# Tuning a minibinder against a DUF424 domain-containing protein

The target is a DUF424 domain-containing protein, and the sequence used here may be one domain of it. The binding site is mostly strands and loops, with both hydrophobic and acidic patches. The binder is a 94-residue minibinder.

Target sequence: MFSYNLFEQGSDRMLAVCDDDIIGKSFGTGDIEITVSEFYAGKKTGEKEILDIARRSTIINAVGNRIVNLLIKNGLVESSSVLDIGGVKHAQVVST

Starting design: GKPLGFLKLKVDADDDDDDDDVKLTIENEDADEELIEIFEAVKDEVIDLVKEAKRKGRRNFPSTLRFPYDDKEAEVEVSFDFAPGIIILPIALN

The target's site takes in F7 to M14, G30 to Y40, I59, N61 and scattered residues from S80 to V94. All structures and binding outcomes here are predictions from modeled complexes, not measurements. Mutations are always in the binder, and each trial is compared with the parent sequence, meaning the best design so far.

## Trial 1: S79A

S79A leaves predicted affinity about the same. The serine, on binder strand 4, hydrogen bonds to target H90 and, through its backbone, to Q92, while alanine only grazes them. Those bonds seem dispensable here, though a new contact between binder N60 and target L83 may compensate. The parent sequence stays.

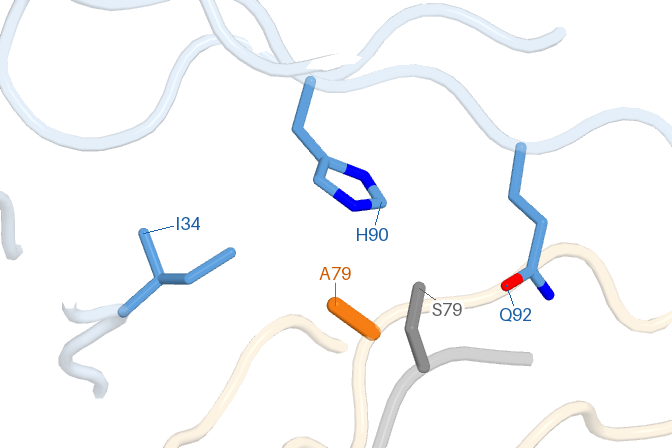
S79A near target I34, H90 and Q92, with the old side chain in gray, the new one in orange and target residues in blue. Only one of the repeated predictions is pictured each time, with dashes for its possible hydrogen bonds; the description keeps to bonds found in a majority of the models.

## Trial 2: F6Y+K8V

The predicted effect of F6Y+K8V is negative. On binder strand 1, F6 lies against target F7, Q9, D12, M14 and I59, and K8 forms a salt bridge with D12. Valine cannot supply that charge, but the mutant has no reliable modeled placement, so contacts cannot identify the cause. The pair is dropped.

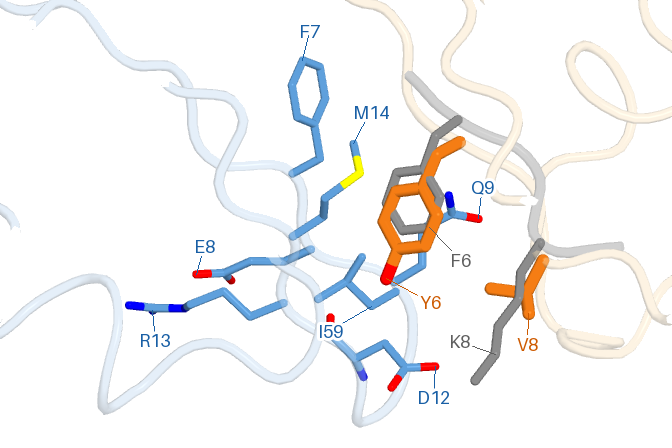
F6Y+K8V with target F7, Q9, D12, M14 and I59.

## Trial 3: F6P+F80W

F6P+F80W is predicted to destabilize the complex and is discarded. Proline removes the ring at position 6 and lacks the backbone NH that strands use for hydrogen bonding. Tryptophan adds bulk on strand 4, where F80 hardly reaches target Q92. The binding mode is again uncertain, and either mutation could be responsible.

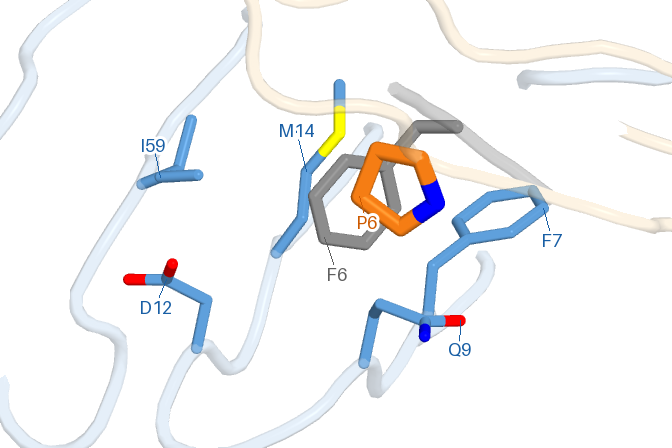
F6P with target F7, Q9, D12, M14 and I59.

## Trial 4: F6L+R58Y

With F6L+R58Y, predicted affinity is essentially unchanged. Leucine touches target F7, E8 and D12 but loses M14 and I59. In a binder loop, tyrosine keeps arginine's contact with target I32 and gives up its salt bridge to D31. New contacts, including a backbone hydrogen bond from binder D30 to target Q9, may offset these losses. Neither mutation is kept.

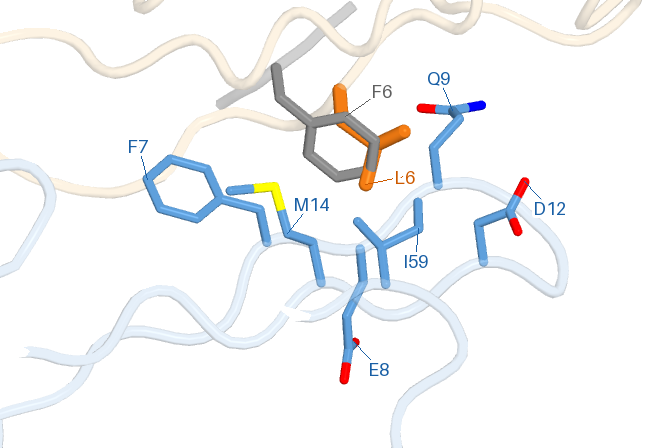
F6L with target F7, E8, Q9, D12, M14 and I59.

## Trial 5: E75M

E75M has a neutral predicted effect. The strand 4 glutamate only brushes target T35 and S37. Methionine settles against S37, but binder R58 loses contact with target I32, so the changes may cancel. The starting design remains the parent sequence.

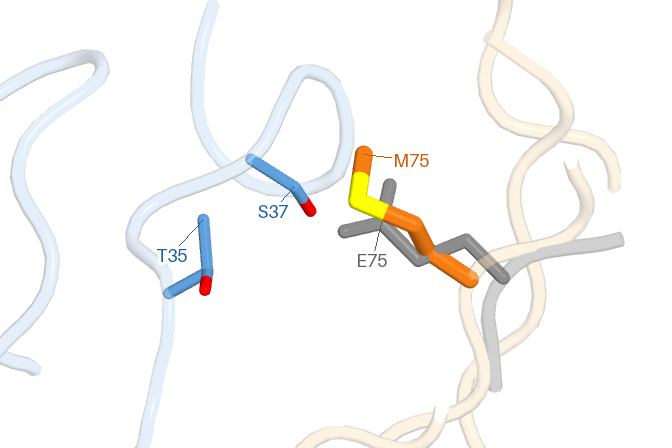
E75M beside target T35 and S37.

## Trial 6: N28S+F61M

Predicted affinity increases with N28S+F61M. In a binder loop, serine packs against target Q9 and hydrogen bonds to it, where asparagine made little contact. On strand 3, flexible methionine rests on target I32, whereas phenylalanine only skimmed L83. Binder P62 also gains a backbone hydrogen bond with target E33, although some other contacts disappear. Either mutation could drive the gain, and both are carried forward.

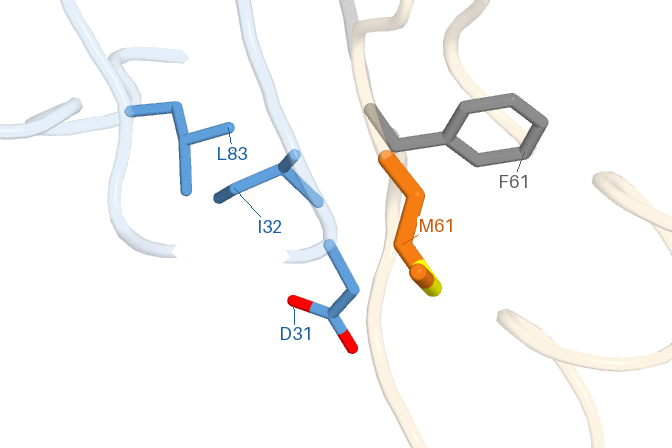
F61M with target D31, I32 and L83.

## Trial 7: P62V

P62V is predicted to stabilize the complex and joins the parent sequence. Proline packs against target L83 and I85, while valine contacts I34, I85 and H90 and keeps the backbone bond to E33. Binder N60 and T64 gain hydrogen bonds to the target backbone at S81 and T35, respectively. Valine is hydrophobic and favors strands, so it probably helps strand 3 lie along the target.

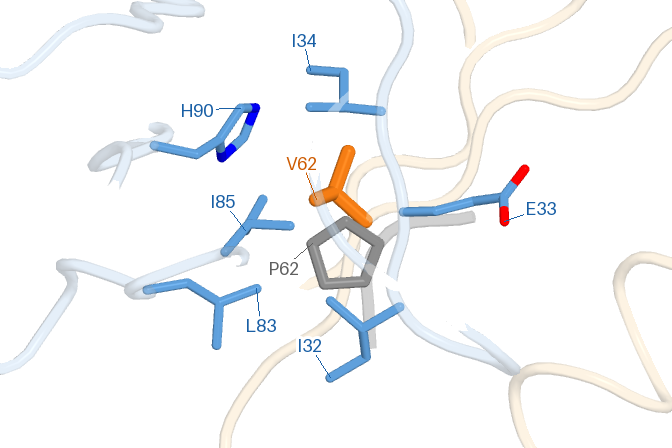
P62V among target E33, I34, L83, I85 and H90.

## Trial 8: E75M+S79N

For E75M+S79N, the predicted effect is positive. In this parent sequence, E75 hydrogen bonds to target S37 but sits near the like-charged E38. Methionine removes that likely repulsion and packs against S37, E38 and F39. Asparagine keeps the backbone bond to target Q92 and switches the side-chain bond from Q92 to H90. E75M alone was neutral in a different background, which does not settle its share here. Both are retained.

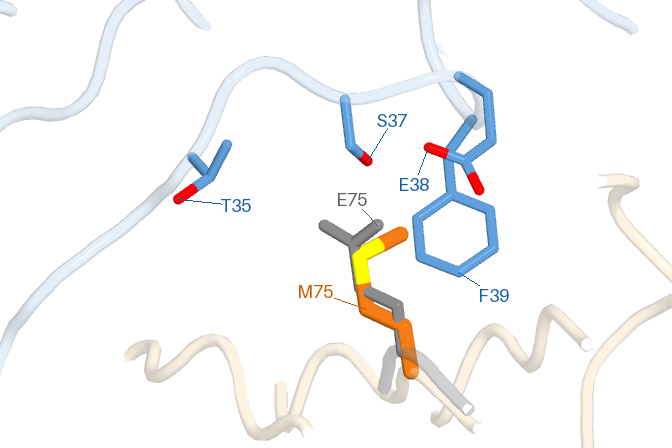
E75M beside target S37, E38 and F39.

## Trial 9: F6L

F6L on its own decreases predicted affinity. Leucine still touches target F7, E8, Q9 and D12 but misses M14 and I59, and binder P3 loses target E38 and F39. The smaller side chain probably underfills this patch, a cost that R58Y or the earlier background may have masked in trial 4. F6 stays.

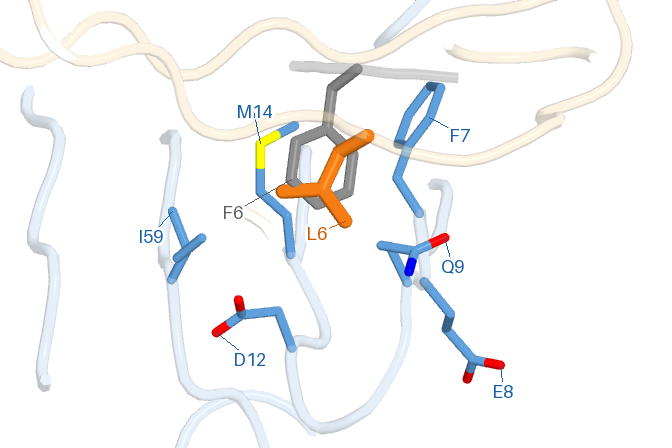
F6L with target F7, E8, Q9, D12, M14 and I59.

## Trial 10: F6Y+T64N

F6Y+T64N is predicted to destabilize the complex. Tyrosine preserves the contacts with target M14 and I59 but loses E8 and D12. On strand 3, asparagine still bonds to the backbone of target T35, yet lacks threonine's packing there and its backbone pairing with E33. Weaker strand pairing is a plausible cause, but tyrosine may contribute too. Both are left out.

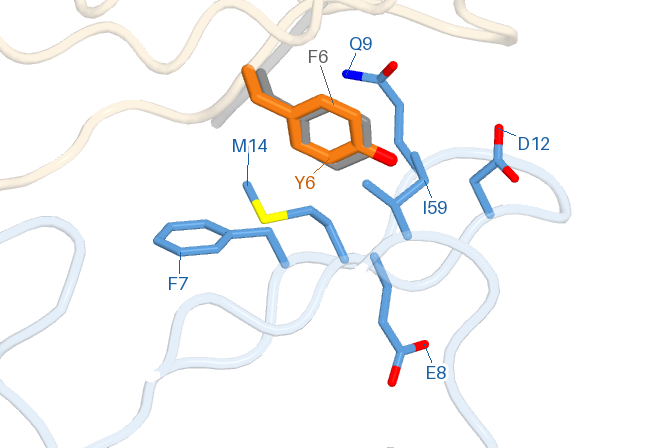
F6Y with target F7, E8, Q9, D12, M14 and I59.

## Trial 11: F6D

Predicted affinity decreases sharply with F6D. Aspartate touches target M14 and F39 and makes a backbone bond to Q9, but loses F7, E8, D12 and I59. Binder V62 also loses its pairing with target E33. A small, negative side chain likely suits neither the hydrophobic patch nor the acids around it. The parent sequence is unchanged.

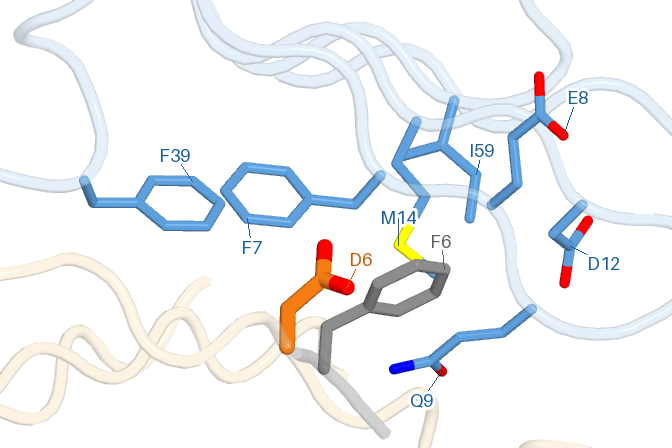
F6D with target F7, E8, D12, M14, F39 and I59.

## Trial 12: M61F+V62P

M61F+V62P, which restores two starting residues, has a strongly negative predicted effect and is rejected. Phenylalanine keeps methionine's contact with target I32. Proline touches I32, L83 and I85, but loses valine's packing on I34 and H90 and the backbone bond to E33. Trial 7 suggests that proline accounts for at least part of the drop.

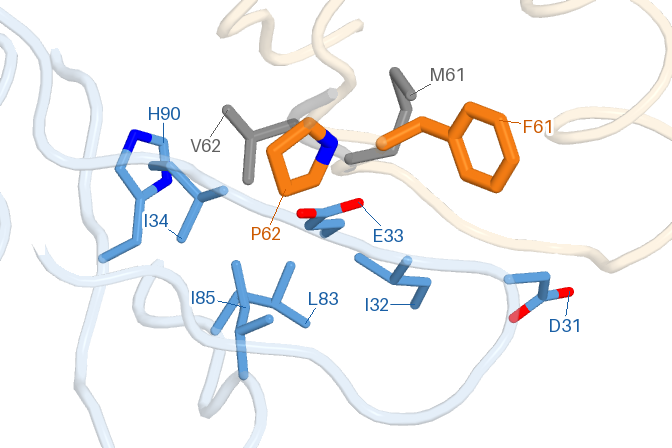
M61F+V62P with target I32, E33, I34, L83, I85 and H90.

## Trial 13: K8I+K56F

K8I+K56F is predicted to destabilize the complex severely. Isoleucine trades the salt bridge with target D12 for packing against D12 and I59. On helix 1, phenylalanine gives up the salt bridge with target D31 and finds no lasting contact. Removing positive charge opposite these acids likely explains the loss, though the two contributions cannot be separated. Both lysines stay.

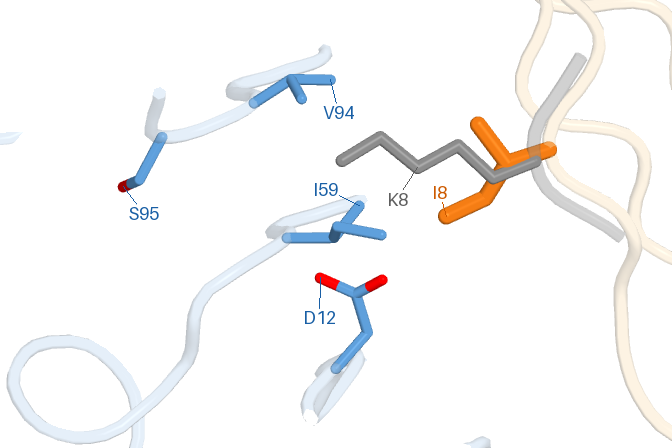
K8I near target D12, I59 and V94.

## Trial 14: R59K+E77Q

R59K+E77Q lowers predicted affinity and is not adopted. The loop arginine hydrogen bonds to target S80, and lysine bonds to that residue's backbone. On strand 4, glutamine keeps the bond to target Y40 and adds one to N61, but loses glutamate's packing against I34, F39 and Y40. That packing may matter more than the added bond, although neither mutation is tested alone.

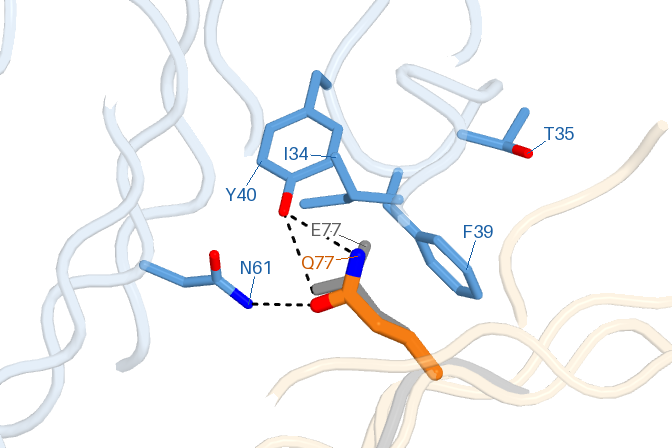
E77Q with target I34, F39, Y40 and N61.

## Trial 15: S63K

S63K increases predicted affinity and enters the parent sequence. The strand 3 serine scarcely reaches target D31 and E33. The longer lysine packs against D31 and hydrogen bonds to the backbone of G30, while binder D81 gains a bond to target Q92. Positive charge probably suits this acidic stretch, even though no new salt bridge appears.

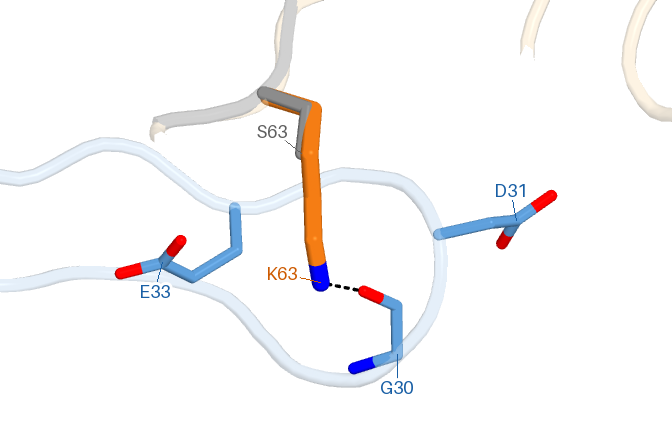
S63K beside target G30, D31 and E33.

## Trial 16: N60L

The predicted effect of N60L is negative. Asparagine, on strand 3, packs against target L83 and hydrogen bonds to the backbone of S81. Leucine touches both but cannot make that side-chain bond, which may explain the decline. N60 is kept.

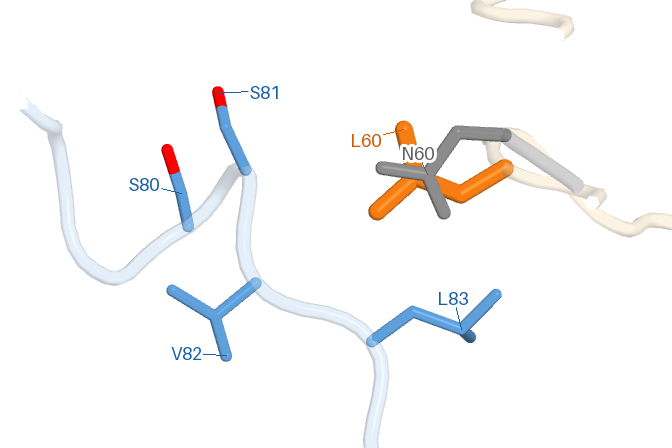
N60L next to target S80, S81 and L83.

## Trial 17: R58M+N79S

Predicted affinity decreases with R58M+N79S. Methionine keeps the contact with target I32 but loses the D31 salt bridge. Serine hydrogen bonds to target Q92, but lacks asparagine's packing there and its bond to H90. Similar bonds were given up without a net penalty in trials 1 and 4, so the cause is unclear. Neither mutation is carried forward.

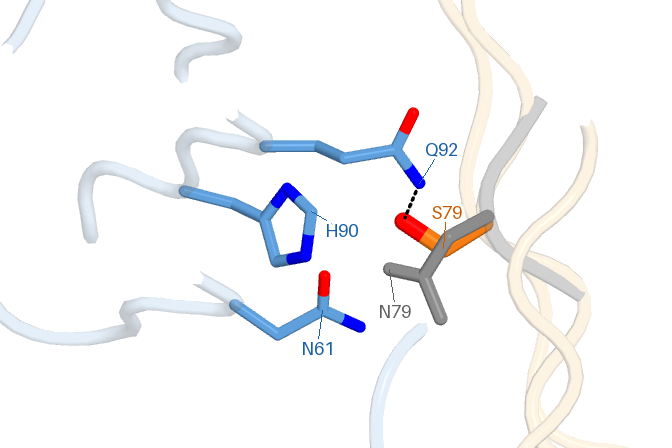
N79S with target N61, H90 and Q92.

## The final design

The best design is the one from trial 15, carrying N28S+F61M+P62V+S63K+E75M+S79N. Its predicted affinity is far higher than that of the starting design, and its interface is modeled with confidence.

Final sequence: GKPLGFLKLKVDADDDDDDDDVKLTIESEDADEELIEIFEAVKDEVIDLVKEAKRKGRRNMVKTLRFPYDDKEAMVEVNFDFAPGIIILPIALN

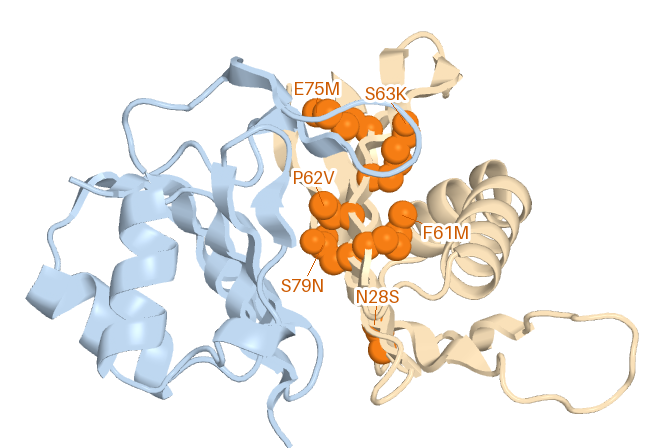
The whole final complex, with the target in pale blue, the binder in pale orange and side chains that differ from the start as orange spheres.

## What this target wants from a binder

The predictions favor phenylalanine at binder position 6, covering target F7, M14 and I59. Aspartate there is very costly, and leucine is unfavorable when tested alone. Tyrosine and proline appear only in pairs with lower predicted affinity.

Along strand 3, they favor backbone pairing with target E33, with valine rather than proline at binder position 62 to pack against target I34, I85 and H90. Binder N60 does better than leucine, probably by bonding to the target backbone. Binder M61 on target I32, T64 on target T35 and S28 on target Q9 are also worth keeping, though their support comes from paired mutations.

Facing the target's acids, the predictions favor positive charge: binder K8 by target D12, and binder K56 and K63 by target D31. Avoid replacing K8 and K56 together with hydrophobic residues. The case for binder R58 is mixed.

On strand 4, the favored combination is uncharged M75 beside target E38, E77 against target I34, F39 and Y40, and N79 bonding to target H90 and Q92. Binder I86, I88 and P90 add hydrophobic contacts around target V94, I59 and F39, but no trial tests their importance.